The surface we are looking at lies near the N-terminus of a polymer-forming protein from the Rhizobium/Agrobacterium group. Its short strands carry a patch of hydrophobic side chains, bordered by loops with polar and charged ones. Our binder, a nanobody, covers both.

Here is the target: MDQHIGDLIVTDVTIVSRHVTGLTHVKPGGNLIASGGLSGGLKIEAGANAVVSGEVGRNIHNEGNLVLSGNVLGRILGPGSVIKSAEASVSGDDRPLTS

And here is the starting nanobody: DVQLVESGGGLVQPGGSLRLSCAASGFTINDYLMGWFRQAPGKEREFIGAIIPGSDDTWYAVSVKGRFTISRDNSKNTLYLQMNSLRPEDTAVYYCAAERGGVLSSNPEDAYWGQGTLVTVSS

Every structure and binding effect you will meet is a computed prediction, unmeasured and possibly mistaken. Numbering runs sequentially along each chain, with no antibody scheme.

At the start, the binder's CDR3 lies along the target, its G102, L104 and S106 making backbone hydrogen bonds with target S17, I15 and V13, respectively. Binder L33, F47 and W59 gather around target I15. Each mutant is made from the best design so far and compared with it.

We begin with G101S and S106V, both in CDR3. G101 only grazes target D2, Q3, H4 and R18, while S106 rests against target D12 and hydrogen-bonds with D12 and V13. By the model, this mutant is about as likely to bind as the start, so we keep the start. Serine 101 stays at the fringe, and valine 106 still touches D12 but loses those hydrogen bonds. The replacements may both be neutral, or they may cancel.

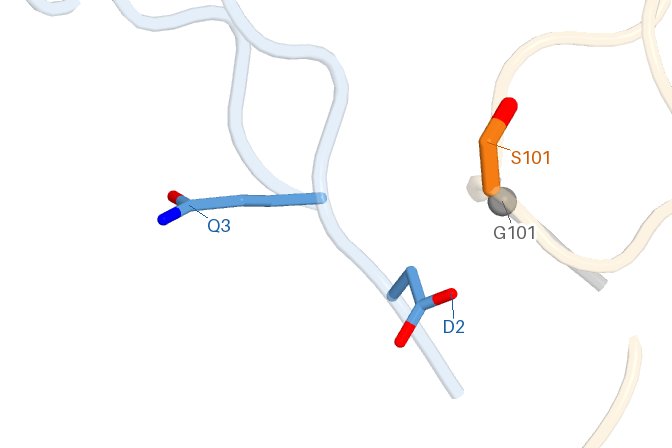
G101S near target D2 and Q3, with the old side chain in gray, the new one in orange and target residues in blue. Each close-up shows one of several predicted models, with close polar atoms joined by dashes; the text counts only contacts that most of the models share.

Now take the same lightly engaged glycine and make G101T alone. The model finds this mutant far more likely to bind, and it becomes the best design so far. Threonine brushes the same target residues, so contacts do not explain the gain. Perhaps its branched side chain restricts the loop's shape more than glycine or serine can.

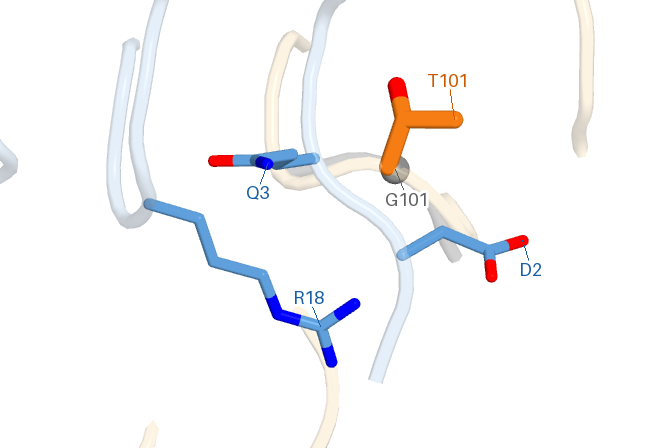
G101T beside target D2, Q3 and R18.

Next door in CDR3, R100Y replaces an arginine that has a backbone hydrogen bond to target R18. Binding becomes far less likely, by the model. Yet tyrosine keeps that bond and adds a backbone one with target D2, and new packing appears elsewhere, including binder V103 against target V16. Those contacts do not account for the drop, though losing a positive charge near the acidic D2 might.

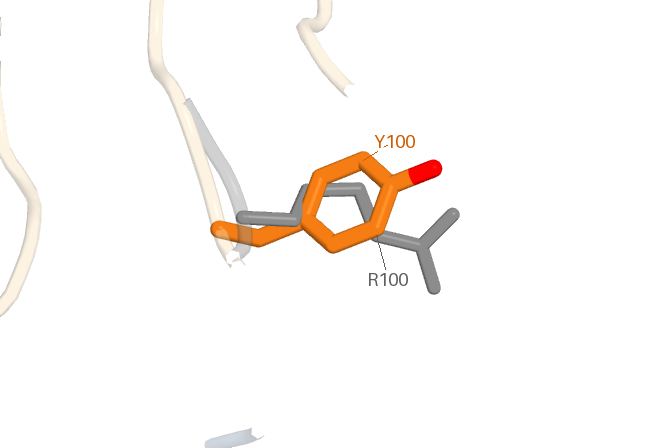
R100Y, with no target residue near enough to be drawn.

Consider D31L with D110H. In CDR1, D31 lies against target M1 and has a backbone hydrogen bond to target R18; D110, in CDR3, has no lasting target contact. This mutant is more likely to bind, by the model, and both replacements are carried forward. Leucine keeps the R18 bond and gives up M1, histidine stays off the target, and binder I52 now meets target I15. Shedding negative charge may suit a target with several acidic residues nearby, but we cannot credit either replacement separately.

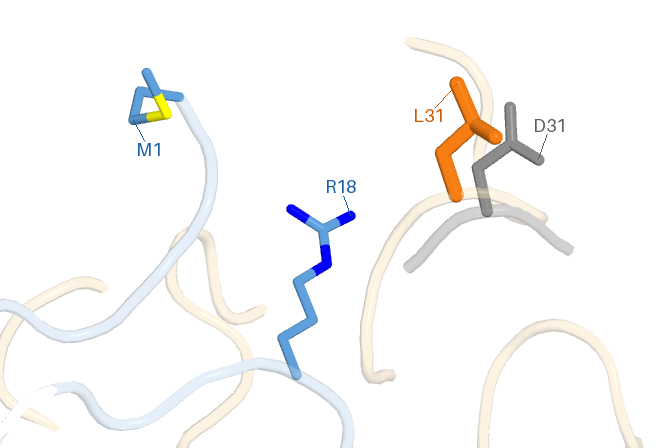
D31L with target M1 and R18.

Turn to the hydrophobic patch, with W59Y and V103F. W59, in CDR2, covers target V13, I15 and I33, and V103, in CDR3, sits against target H4 and L8. The model makes this pair far less likely to bind, and cannot place the nanobody reliably. Tyrosine may cover too little, or phenylalanine may crowd its site.

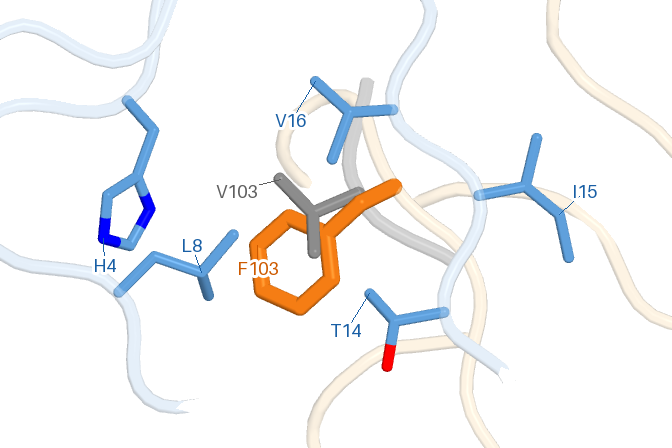
V103F among target H4, L8, T14, I15 and V16.

Another mutant pairs L33K with V103A. L33, in CDR1, touches target I15 and S17, while V103 again starts against H4 and L8. It too is far less likely to bind, by the model, and no trustworthy arrangement emerges. A charge beside isoleucine could be costly, as could trimming the valine, and we cannot separate the two.

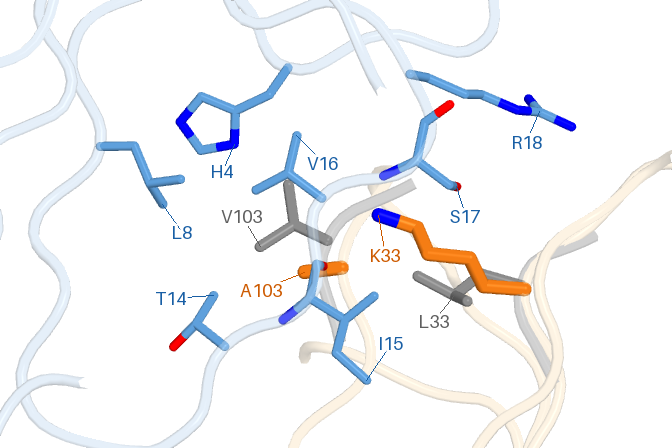
V103A and L33K, overlaid on the earlier design's pose, with target residues including H4, L8, I15 and S17.

What about W59F alone, where the tryptophan spans target V13, I15 and I33? The modelled likelihood of binding falls sharply. Phenylalanine retains I15 and I33 but no longer reaches V13, and binder I52 comes away from I15. This suggests that the patch needs the breadth of tryptophan's double ring.

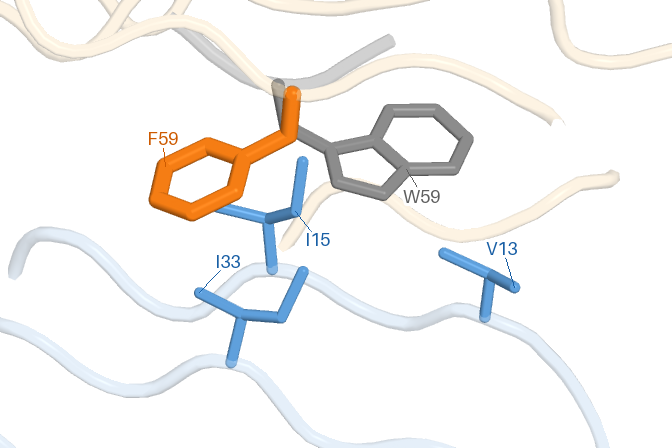
W59F facing target V13, I15 and I33.

L33G and W59L change two neighbors of target I15 at once: the leucine that also touches target S17, and the tryptophan that also touches target V13 and I33. By the model, the mutant is far less likely to bind. Glycine just skims S17, and leucine 59 hardly reaches I15 and I33. Binder I52 loses I15 and R100 loses its bond to target R18, although binder Y32 picks up target M1 and R18, and binder E99 bonds to S17. Apparently these gains at the rim cannot replace the hydrophobic cover.

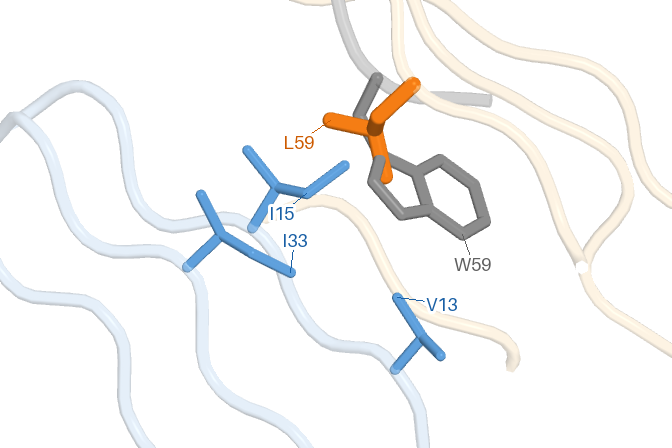
W59L with target V13, I15 and I33.

Staying in CDR2, I52S replaces an isoleucine that leans on target I15. The result is far less likely to bind, according to the model. Serine makes no persistent target contact, and binder W59 loses target V13. So the isoleucine may help hold the tryptophan in position as well as touching the target itself.

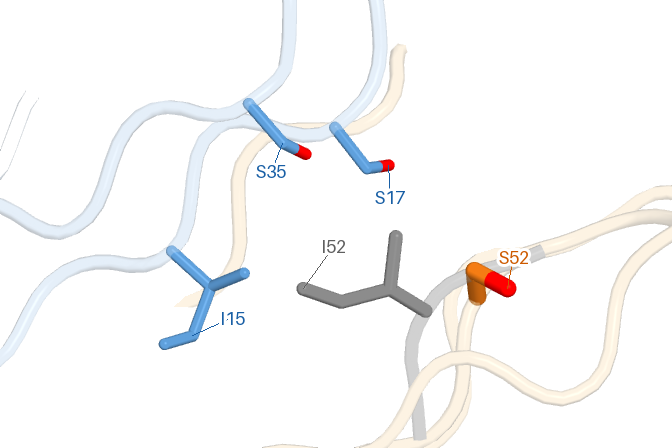
I52S near target I15, S17 and S35.

Back in CDR1, L33V takes one carbon from the side chain that meets target I15 and S17. The model judges binding far less likely. Valine still touches both, and binder G102 even gains a hydrogen bond to S17, so the contacts offer no clear explanation. Leucine's longer reach may simply fit the space more snugly.

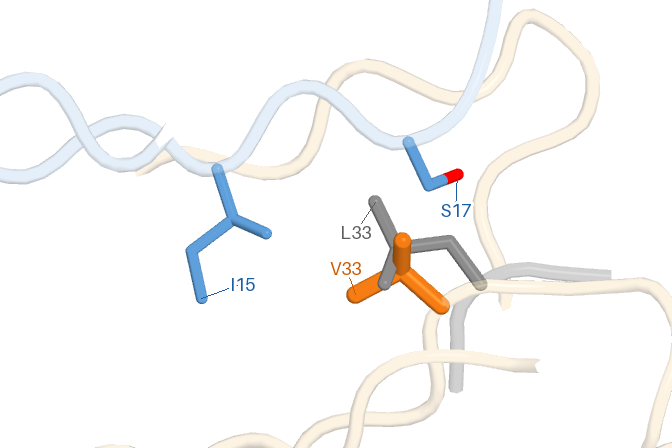
L33V beside target I15 and S17.

Now W59Y comes with G102I. The tryptophan lies over target V13, I15 and I33, and the CDR3 glycine pairs its backbone with that of target S17. This combination is far less likely to bind, by the model, which settles on no dependable pose. Given W59F, the smaller ring is suspect, but isoleucine could also obstruct the close backbone approach.

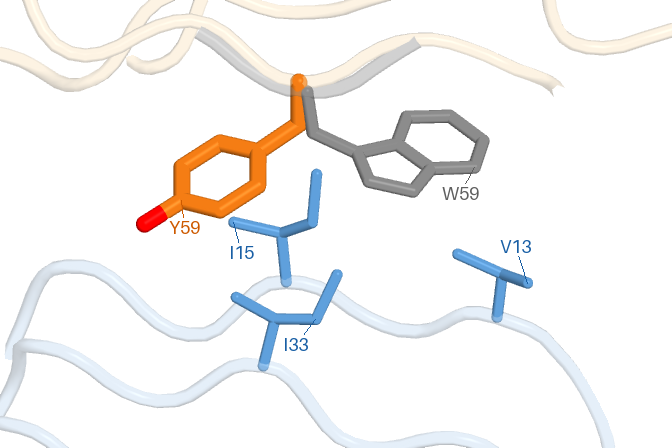
W59Y, overlaid on the earlier design's pose, with target V13, I15 and I33.

Y32K and T101G alter two residues in glancing contact: Y32, in CDR1, with target R18, and T101 with target D2, Q3, H4 and R18. By the model, binding is much less likely, and the complex is too uncertain to read. Restoring glycine undoes an earlier large gain, which probably contributes. Lysine might also be repelled by R18.

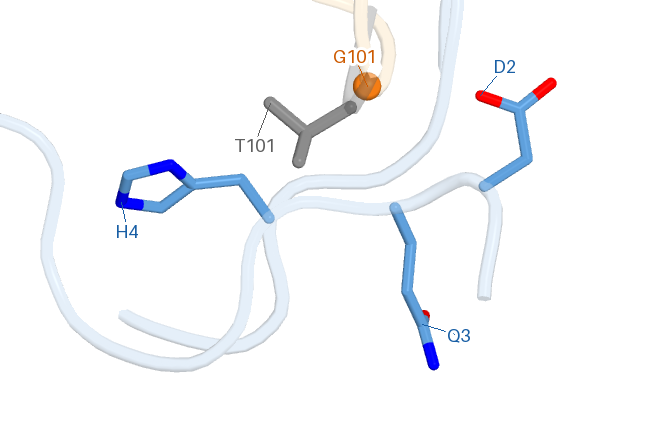
T101G near target D2, Q3 and H4.

G102P changes only the glycine whose backbone hydrogen-bonds with target S17. This mutant comes out far less likely to bind in the model, with no convincing placement on the target. Proline lacks a backbone NH and sharply limits backbone angles, and either feature could disrupt the pairing.

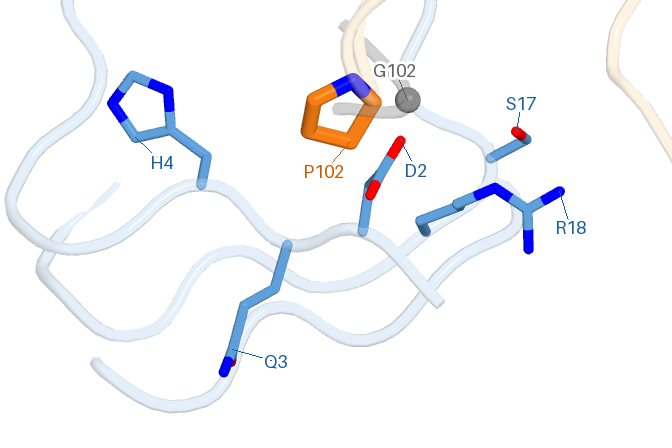
G102P with target D2, Q3, H4, S17 and R18.

Now look at I29V with P53D. I29, in CDR1, makes no regular target contact, and P53, in CDR2, rests on target S17. The model finds this mutant more likely to bind, so both replacements join the best design so far. Aspartate hydrogen-bonds to S17 and forms a salt bridge with target R18, while valine 29 stays clear of the target. Binder R100 also gains a salt bridge with target D2, and I52 loses its contact with target I15. The new charge pairing is a plausible cause, although P53D is never tested alone.

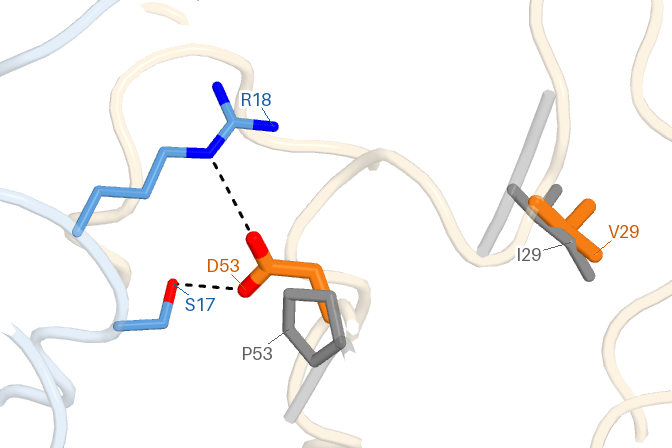
P53D and I29V, with target S17 and R18.

On that background come L33H and S105L. L33 now touches target I15, and S105, in CDR3, lies against target T14. Together they leave the nanobody far less likely to bind, by the model, and its position is unresolved. Polar histidine may suit I15 poorly, or leucine may be too bulky beside T14.

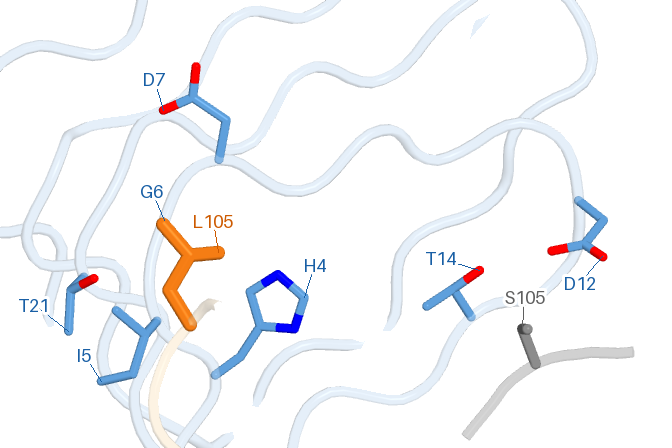
S105L, overlaid on the earlier design's pose, with target residues including H4, D7, D12 and T14.

Y32W and L33G change adjacent CDR1 residues, the tyrosine that grazes target R18 and the leucine against target I15. The chance of binding, by the model, is far lower. Neither new residue holds a target contact, binder D53 loses its hydrogen bond to target S17, and W59 slips off target V13. A larger neighbor seems unable to stand in for the leucine, and may itself disturb the fit.

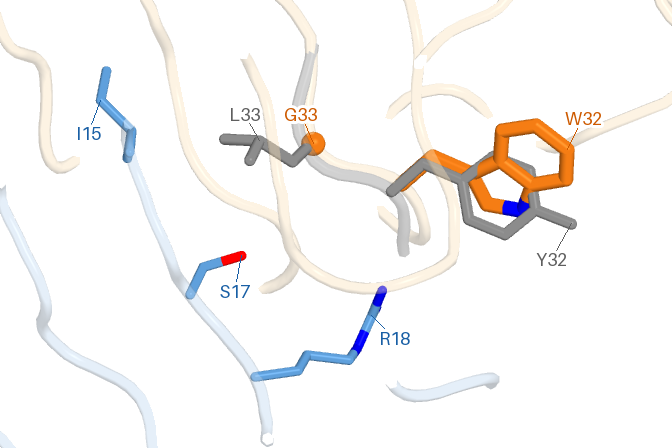
L33G and Y32W near target I15, S17 and R18.

R100G removes the CDR3 side chain that forms a salt bridge with target D2, at a position with a backbone hydrogen bond to target R18. This mutant is less likely to bind, by the model. The backbone bond survives and binder L33 regains target S17, but the salt bridge is gone. As with tyrosine here, the missing positive charge is a reasonable explanation.

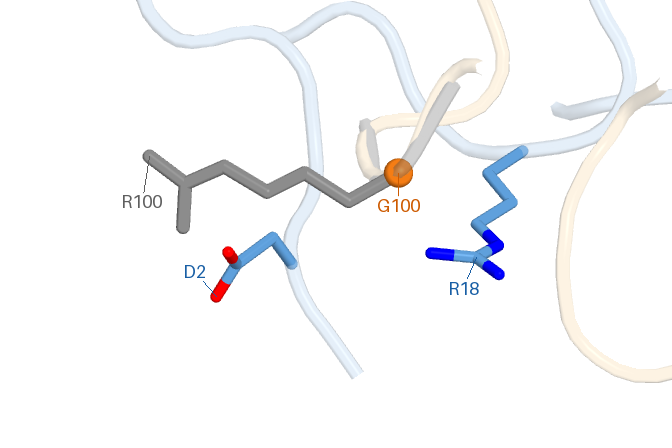
R100G with target D2 and R18.

The best design overall therefore carries I29V, D31L, P53D, G101T and D110H. By the model, it is far more likely to bind than the start, and its interface is predicted with confidence.

Here is its sequence: DVQLVESGGGLVQPGGSLRLSCAASGFTVNLYLMGWFRQAPGKEREFIGAIIDGSDDTWYAVSVKGRFTISRDNSKNTLYLQMNSLRPEDTAVYYCAAERTGVLSSNPEHAYWGQGTLVTVSS

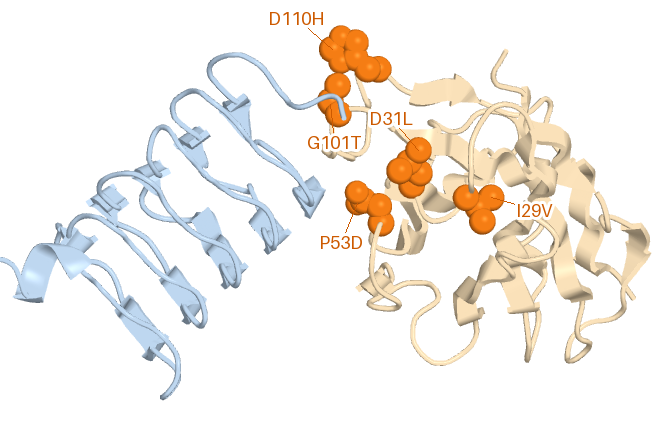
The whole final complex, with the target in pale blue, the binder in pale orange and side chains that differ from the start as orange spheres.

So what does this target want? Over its V13, I15 and I33, the predictions favor closely fitted hydrophobic side chains: tryptophan at binder position 59 and leucine at 33, with F47 alongside and isoleucine at 52, perhaps as support. In CDR3 they favor backbone pairing, from G102 to target S17 and from L104 to target I15, next to a threonine at 101 that finally rests against target D2 and Q3. Binder V103, S105 and S106 extend that contact, though none is changed on its own.

At the rim, the predictions favor complementary charges, with binder R100 facing target D2 and binder D53 facing target R18. They disfavor shrinking the side chains at 33, 52 or 59, putting proline at 102, and giving up the arginine at 100. On this surface, even a replacement as mild as leucine to valine at 33, or tryptophan to phenylalanine at 59, is predicted to cost a great deal.